The target is cell division protein ZapA from Candidatus Cloacimonadota.

Target sequence: MQTVEVEIFGRKFRLRTDDTAKTNAVVAAINAQLQNLQDLYEDLDFTKLLLLMALKQQEKINDLNHKNELLNTDIKKMNAMIGQIIGDA

Starting binder sequence: HDPNVLTFKPVDWKLIAINFDILIGLLKQLEIEVAILLELMKKQKEGSTPKIERQIAEARRKVRKTHRKILATKAKIEKLQQEIKESFKAN

A model of the two together, with the target as the first chain:
């Protein structure tokens, strides 16, 4: 575990991480997203920009979780079908 | 241990999304291959020939191959999901 200092929209934070390169890449992506949001909503303060980004990220997580559940169901149906078709041979 | 320092263990969510897309494609391919196999089995019941038997054997091989790819891709996704669970235990 290593401690790194990161900067998000001019604010410094200290993170303890097991992967400093990946952590720095995540922070860079966060800064890019916040900059894009600031370009769209020029007068929003830092707290509101963070809120908007958090909401957008939670929507992406929910979509991935939903997709995962649908795929798990399809795989269970497929496994049962393959067992009937191939097992009869 | 400094309580003012947050622990962050990054996980590659993009890799999970890529493997979901691969799995969807394989499921669609399997659906087509199973439909072909079932049609050949129906024709065999109406009158089996050596040609139909060879076509069935090839169709079964394709179904088995695609099925193995689906299981391998699912196992990769499950491994990544376990890494996500472990990342939340860091704080």
């Amino acid at each position: 575990m290593q401690t790194v200092e990161v900067e998000i929209f001019g604010r410094k934070f200290r993170l303890r991480t097991d992967d400093t390169a990946k952590t720095n890449a995540v922070v860079a992506a966060i800064n890019a997203q916040l900059q894009n949001l600031q370009d769209l909503y020029e007068d929003l303060d830092f707290t509101k920009l963070l809120l908007l980004m958090a909401l957008k990220q939670q929507e992406k997580i929910n979509d991935l979780n939903h997709k995962n559940e649908l795929l798990n169901t399809d795989i269970k149906k497929m496994n049962a079908m393959i067992g009937q078709i191939i097992g009869d041979a | 241990h400094d309580p003012n320092v947050l622990t962050f263990k990054p996980v590659d969510w993009k890799l999970i999304a890529i493997n979901f897309d691969i799995l969807i494609g394989l499921l669609k391919q399997l659906e087509i291959e199973v439909a072909i196999l079932l049609e050949l089995m129906k024709k065999q019941k109406e009158g089996s020939t050596p040609k139909i038997e060879r076509q069935i054997a090839e169709a079964r091989r394709k179904v088995r191959k695609t099925h193995r790819k689906i299981l391998a891709t699912k196992a990769k996704i499950e491994k990544l999901q376990q890494e996500i669970k472990e990342s939340f235990k860091a704080n």

All structures and binding outcomes here are computed predictions, not measurements.

Q: The first design mutates the binder from L to K at position 6 and V to L at position 34. L6, in a loop, forms backbone hydrogen bonds with target R14 and R16; V34, in helix 1, touches target M81. Which way does affinity shift?

A: Downward, by prediction, so the start remains the running best. The variant cannot be placed reliably on the target, leaving the cause unclear.

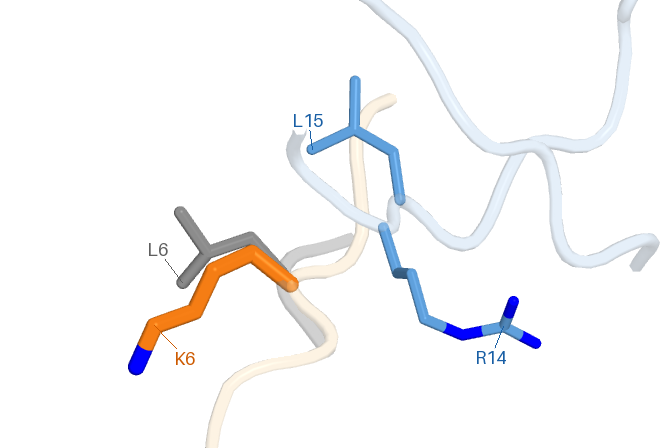
L to K at position 6 near target R14 and L15, with the old side chain gray, the new one orange and target residues blue. Only one of the repeated predictions is pictured each time, with dashes for its possible hydrogen bonds; a bond that most other predictions lack is treated as absent in the text.

Q: Take H to D at position 1 and K to R at position 9, both in the binder's loop. H1 has no stable partner, while K9 touches target M1 and D18. Would this design hold more firmly?

A: No, it is predicted to hold about as firmly, and neither mutation is kept. D1 forms a salt bridge with target R16, while R9 keeps only D18. A charge pair at a flexible chain end may be worth little.

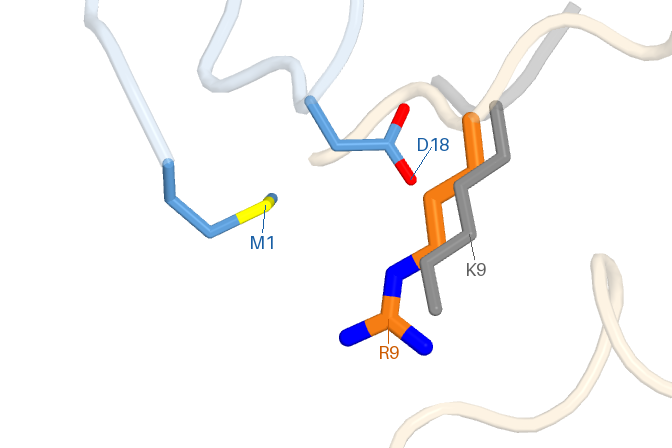
K to R at position 9, with target M1 and D18.

Q: Binder L23 in helix 1 touches target L71 and I75, and binder K74 in helix 2 also meets I75. How does L to F at position 23 with K to I at position 74 fare against the running best?

A: Its predicted binding is worse, and it is dropped. No dependable bound structure emerges. The ring may crowd the target helix, but either mutation could be responsible.

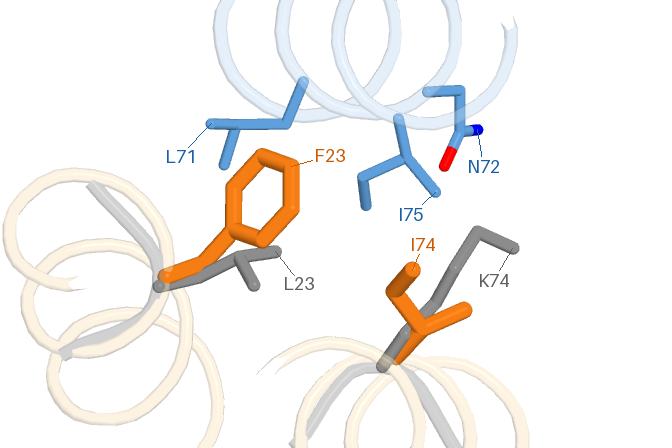
L to F at position 23 and K to I at position 74, laid onto the earlier design's pose beside target L71, N72 and I75.

Q: Binder L27 in helix 1 rests against target M78. In which direction does L to V at position 27 move affinity?

A: Neither; predicted affinity is about level, so the start stays. V27 touches target L71 instead, and binder E31 picks up M78, perhaps compensating for the shorter side chain.

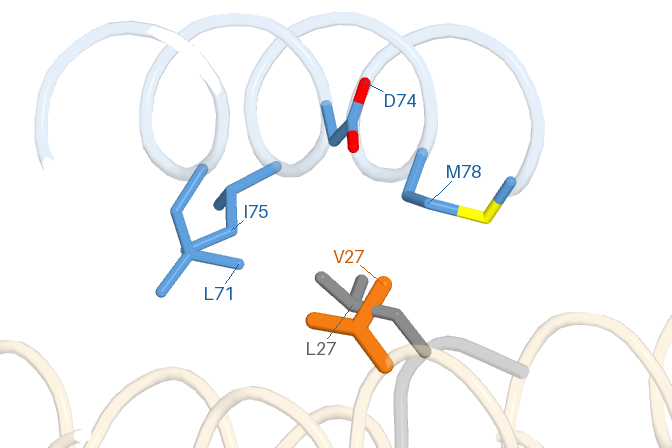
L to V at position 27, with target L71, D74, I75 and M78.

Q: L to G at position 23 removes the binder side chain lying against target L71 and I75. Would the grip be firmer?

A: No, the modelled grip is similar, and the running best stands. G23 only grazes L71, suggesting that the leucine's packing brings little net benefit.

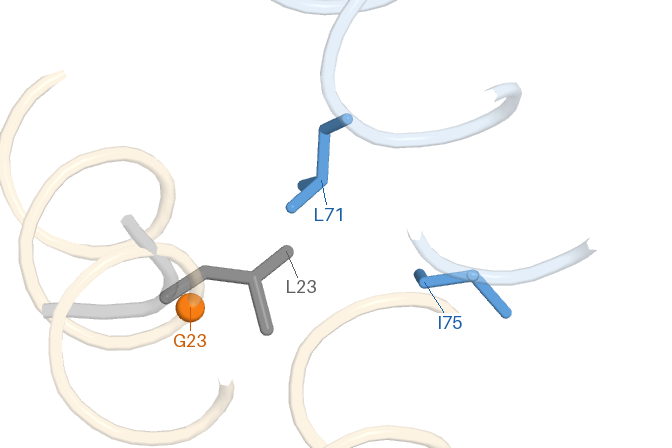
L to G at position 23, with target L71 and I75.

Q: Binder F20 in helix 1 lies against target L64, K67, N68 and L71. How does F to I at position 20 fare?

A: It fares better in predicted binding and becomes the running best. I20 retains just L64 and L71, while binder L27 gains target I75. A smaller hydrophobic side chain may let the helices settle together more comfortably.

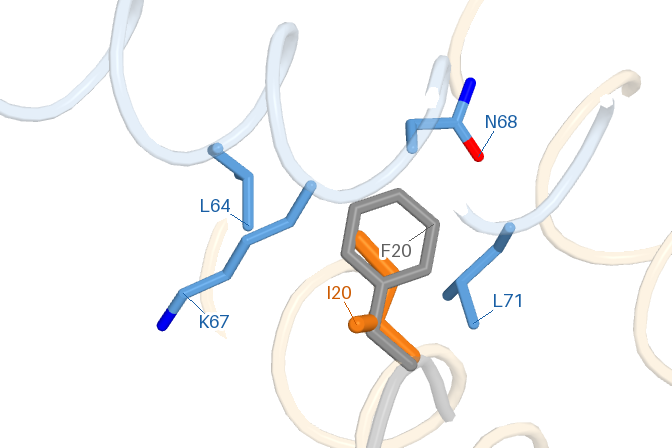
F to I at position 20, with target L64, K67, N68 and L71.

Q: In the binder's loop, F8 hydrogen-bonds through its backbone to target R16 and T17 and nestles against target T23 and V26. Which way does F to L at position 8 shift affinity?

A: Downward; affinity is expected to drop, so F8 stays. L8 keeps R16 and T23 but loses T17 and V26. Leucine probably cannot fill the space the ring occupies.

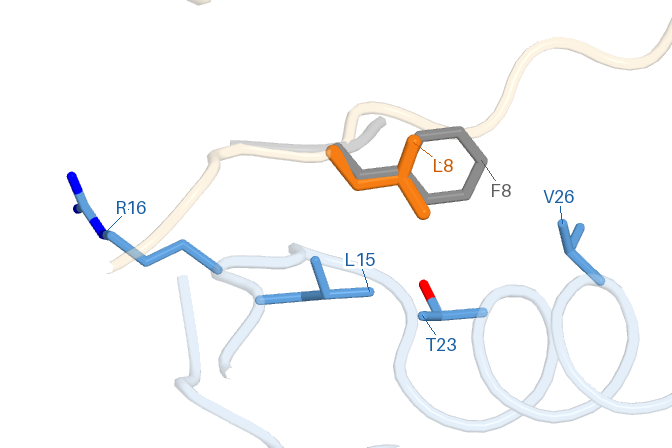
F to L at position 8, with target L15, R16, T23 and V26.

Q: Binder T7 brushes target M1 and R16, while F8 rests on target T23 and V26. Would T to E at position 7 with F to E at position 8 give a firmer hold?

A: No, the predicted hold is far weaker, and both are discarded. There is no trustworthy bound arrangement to inspect. Putting charge in the ring's hydrophobic site is a plausible cause, though the mutations are not separated.

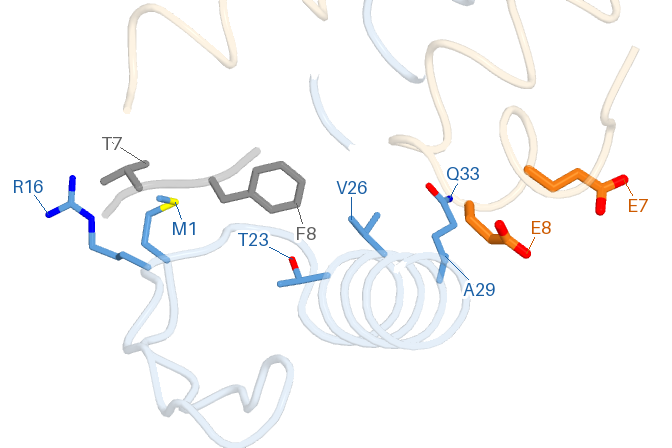
T to E at position 7 and F to E at position 8, laid onto the earlier design's pose beside target M1, R16, T23, V26, A29 and Q33.

Q: In binder helix 1, L23 contacts target L71 and I75, and M41 skims target I85. How does L to M at position 23 with M to Q at position 41 compare?

A: It fares about equally in the prediction and is not kept. Both new residues preserve the old contacts, and flexible methionine apparently substitutes easily for leucine.

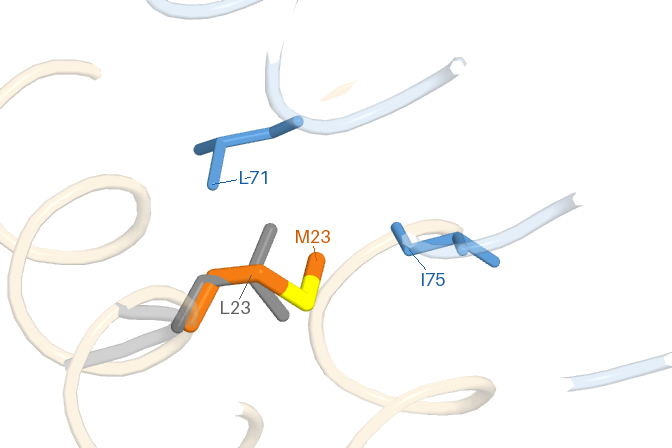
L to M at position 23, with target L71 and I75.

Q: Binder loop residue K9 lies against target M1 and D18. Where does K to Y at position 9 take affinity?

A: Computed affinity hardly moves, and K9 stays. Tyrosine touches the same partners, so a positive charge seems unnecessary here.

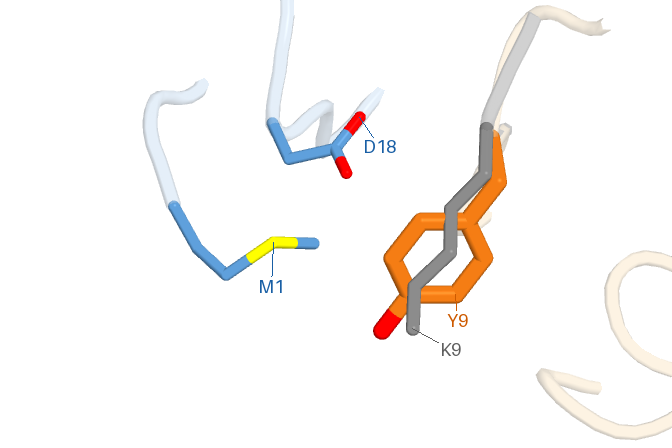
K to Y at position 9, with target M1 and D18.

Q: In binder helix 1, L27 now touches target I75, and E31 has no lasting contact. Would L to V at position 27 with E to K at position 31 hold more firmly?

A: Yes, it is predicted to, and it becomes the running best. K31 forms a salt bridge with target D74 and leans on M78, while V27 only brushes target L71, D74 and I75. Valine alone is neutral in the starting design, so swapping a negative charge for a positive one near D74 is the likelier contributor, though it is not tested alone.

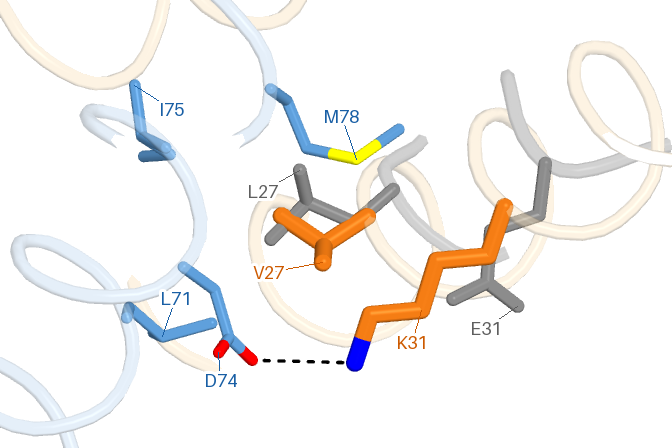
L to V at position 27 and E to K at position 31, with target L71, D74, I75 and M78.

Q: Binder K31 pairs with target D74 and touches M78; further along helix 1, L37 meets target I85. How does K to Q at position 31 with L to K at position 37 fare?

A: It fares worse in modelled binding and is dropped. Q31 keeps M78 but loses the salt bridge. K37 hydrogen-bonds to the backbone of target I85 and touches I86. Both the lost pairing and a charge among hydrophobic residues could carry a cost.

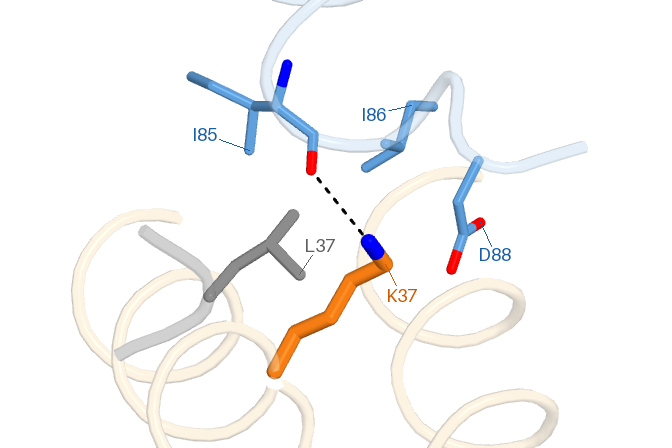
L to K at position 37, with target I85, I86 and D88.

Q: Binder V34 sits against target M81. Which way does V to W at position 34 push affinity?

A: Neither way appreciably, by prediction, so V34 stays. W34 spans target M81, I82, I85 and I86, but binder L30 loses I82, and binder L37 and L38 lose I85. The large ring seems merely to take over its neighbours' packing.

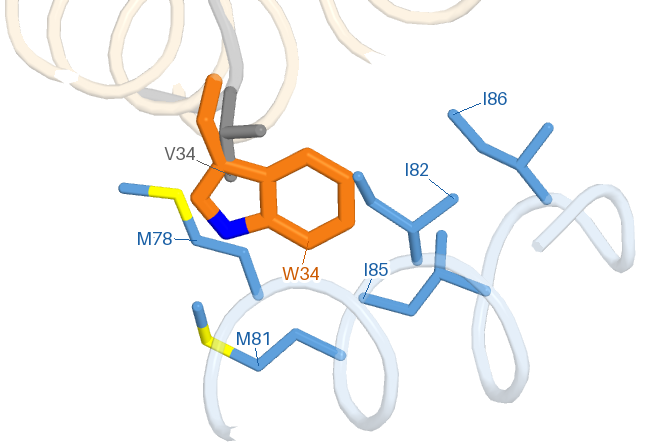
V to W at position 34, with target M78, M81, I82, I85 and I86.

Q: Binder L23 still touches target L71 and I75. With I20, V27 and K31 now in the binder, would L to G at position 23 tighten the hold?

A: Yes, the computed hold is firmer, making this the running best. G23 hardly reaches L71. Binder I16 gains target L64, I20 gains target N68, and D21 forms a salt bridge with target K67, although K31 loses its own. Removing bulk may let the helix reseat. The same mutation is neutral in the starting design, so its value depends on the surrounding residues.

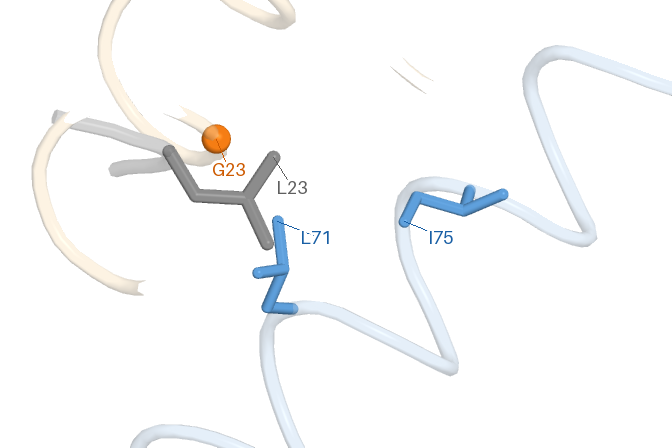
L to G at position 23, with target L71 and I75.

Q: Binder loop residue D2 grazes target R16, and G23 grazes target L71. How does D to Y at position 2 with G to F at position 23 fare?

A: It fares far worse in predicted binding and is discarded. Y2 finds no stable partner. F23 presses on target L71 and I75; binder K31 regains its salt bridge, while D21 loses its own. The ring may wedge the helices out of their preferred fit. Both designs with F23 do poorly, but each carries another mutation.

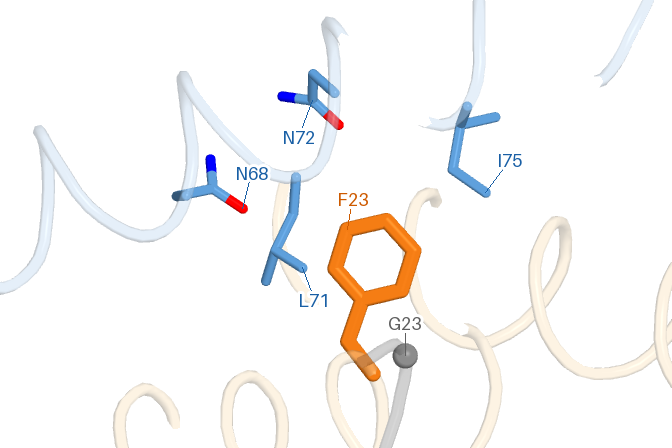
G to F at position 23, with target N68, L71, N72 and I75.

Q: Binder L37 touches target I85 and I86, and R64 in binder helix 2 touches I86. How does affinity shift with L to Y at position 37 and R to M at position 64?

A: It is expected to stay about the same, and neither is kept. Both replacements keep those partners, suggesting that this patch accepts varied nonpolar surfaces.

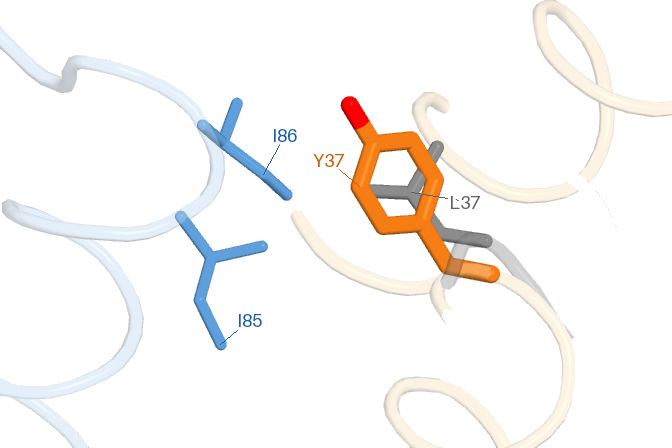
L to Y at position 37, with target I85 and I86.

Q: Binder D2 lightly contacts target R16, and A17 in helix 1 meets target L64. Would D to E at position 2 with A to D at position 17 strengthen the grip?

A: No, the predicted grip is much as before, and the running best stands. E2 brushes target T3 and R16. D17 keeps L64 and adds a salt bridge to target K67, while binder L6 loses its backbone bond to target R14. K67 already has a partner in binder D21, so another may add little.

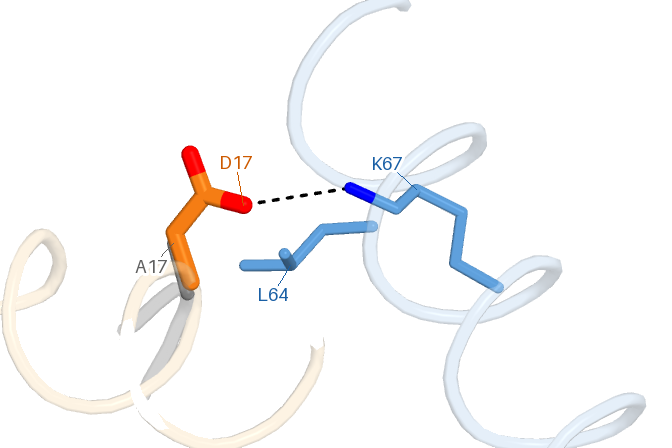
A to D at position 17, with target L64 and K67.

Q: Binder I16 in helix 1 touches target L64, and I70 in helix 2 touches target I75. How does I to L at position 16 with I to V at position 70 fare?

A: Its predicted binding is better, and both mutations are kept. Each retains its partner. Elsewhere, binder I24 gains target L71, V34 gains target M78, and K31 again pairs with target D74. Small changes of shape may improve the overall fit, but neither mutation can be credited alone.

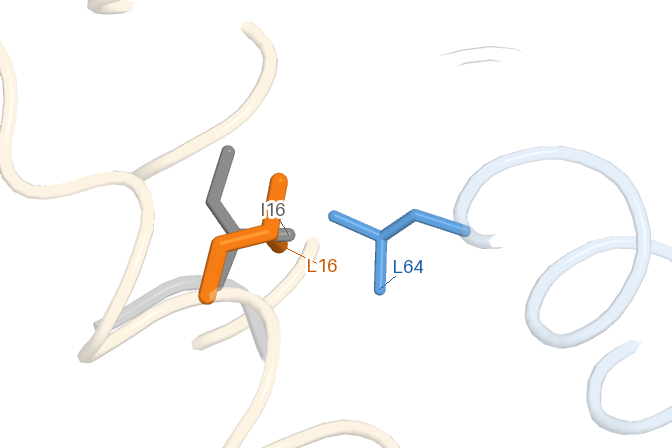
I to L at position 16, with target L64.

That design is the overall best, predicted to bind far better than the start. It carries I to L at position 16, F to I at position 20, L to G at position 23, L to V at position 27, E to K at position 31 and I to V at position 70.

Final binder sequence: HDPNVLTFKPVDWKLLAINIDIGIGLVKQLKIEVAILLELMKKQKEGSTPKIERQIAEARRKVRKTHRKVLATKAKIEKLQQEIKESFKAN

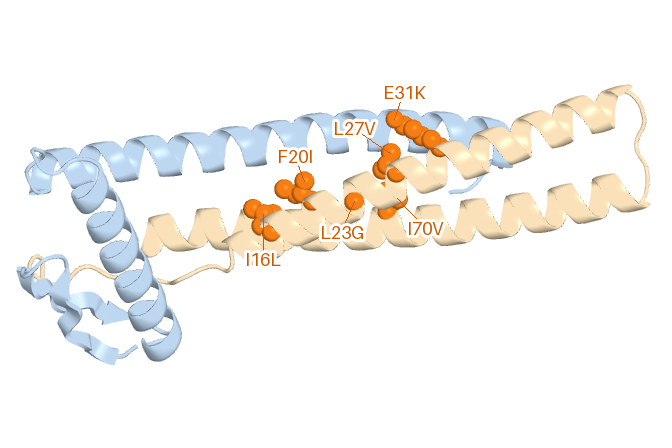
The final complex, with the target pale blue, the binder pale orange and side chains that differ from the start as orange spheres.

The predictions favor a binder that engages two regions. In its loop, positions 6 and 8 pair through their backbones with the target strand at R14 and R16. Position 8 does best with phenylalanine against target T23 and V26, whereas position 9 is tolerant.

Along the target helix from I61 to I86, they favor aliphatic side chains of modest size: binder L16 and I20 against target L64, V70 against target I75, and L30, V34 and L37 over the target's stretch from M78 to I86. Glycine suits position 23 once I20, V27 and K31 are present. Complementary charges accompany this packing, with binder D21 facing target K67 and binder K31 facing target D74.

The predictions disfavor shrinking F8 to leucine and, on the less certain evidence of paired mutations, an aromatic ring at position 23 or charges at positions 6, 8 and 37. They appear to reward overall fit more than added bulk or extra salt bridges.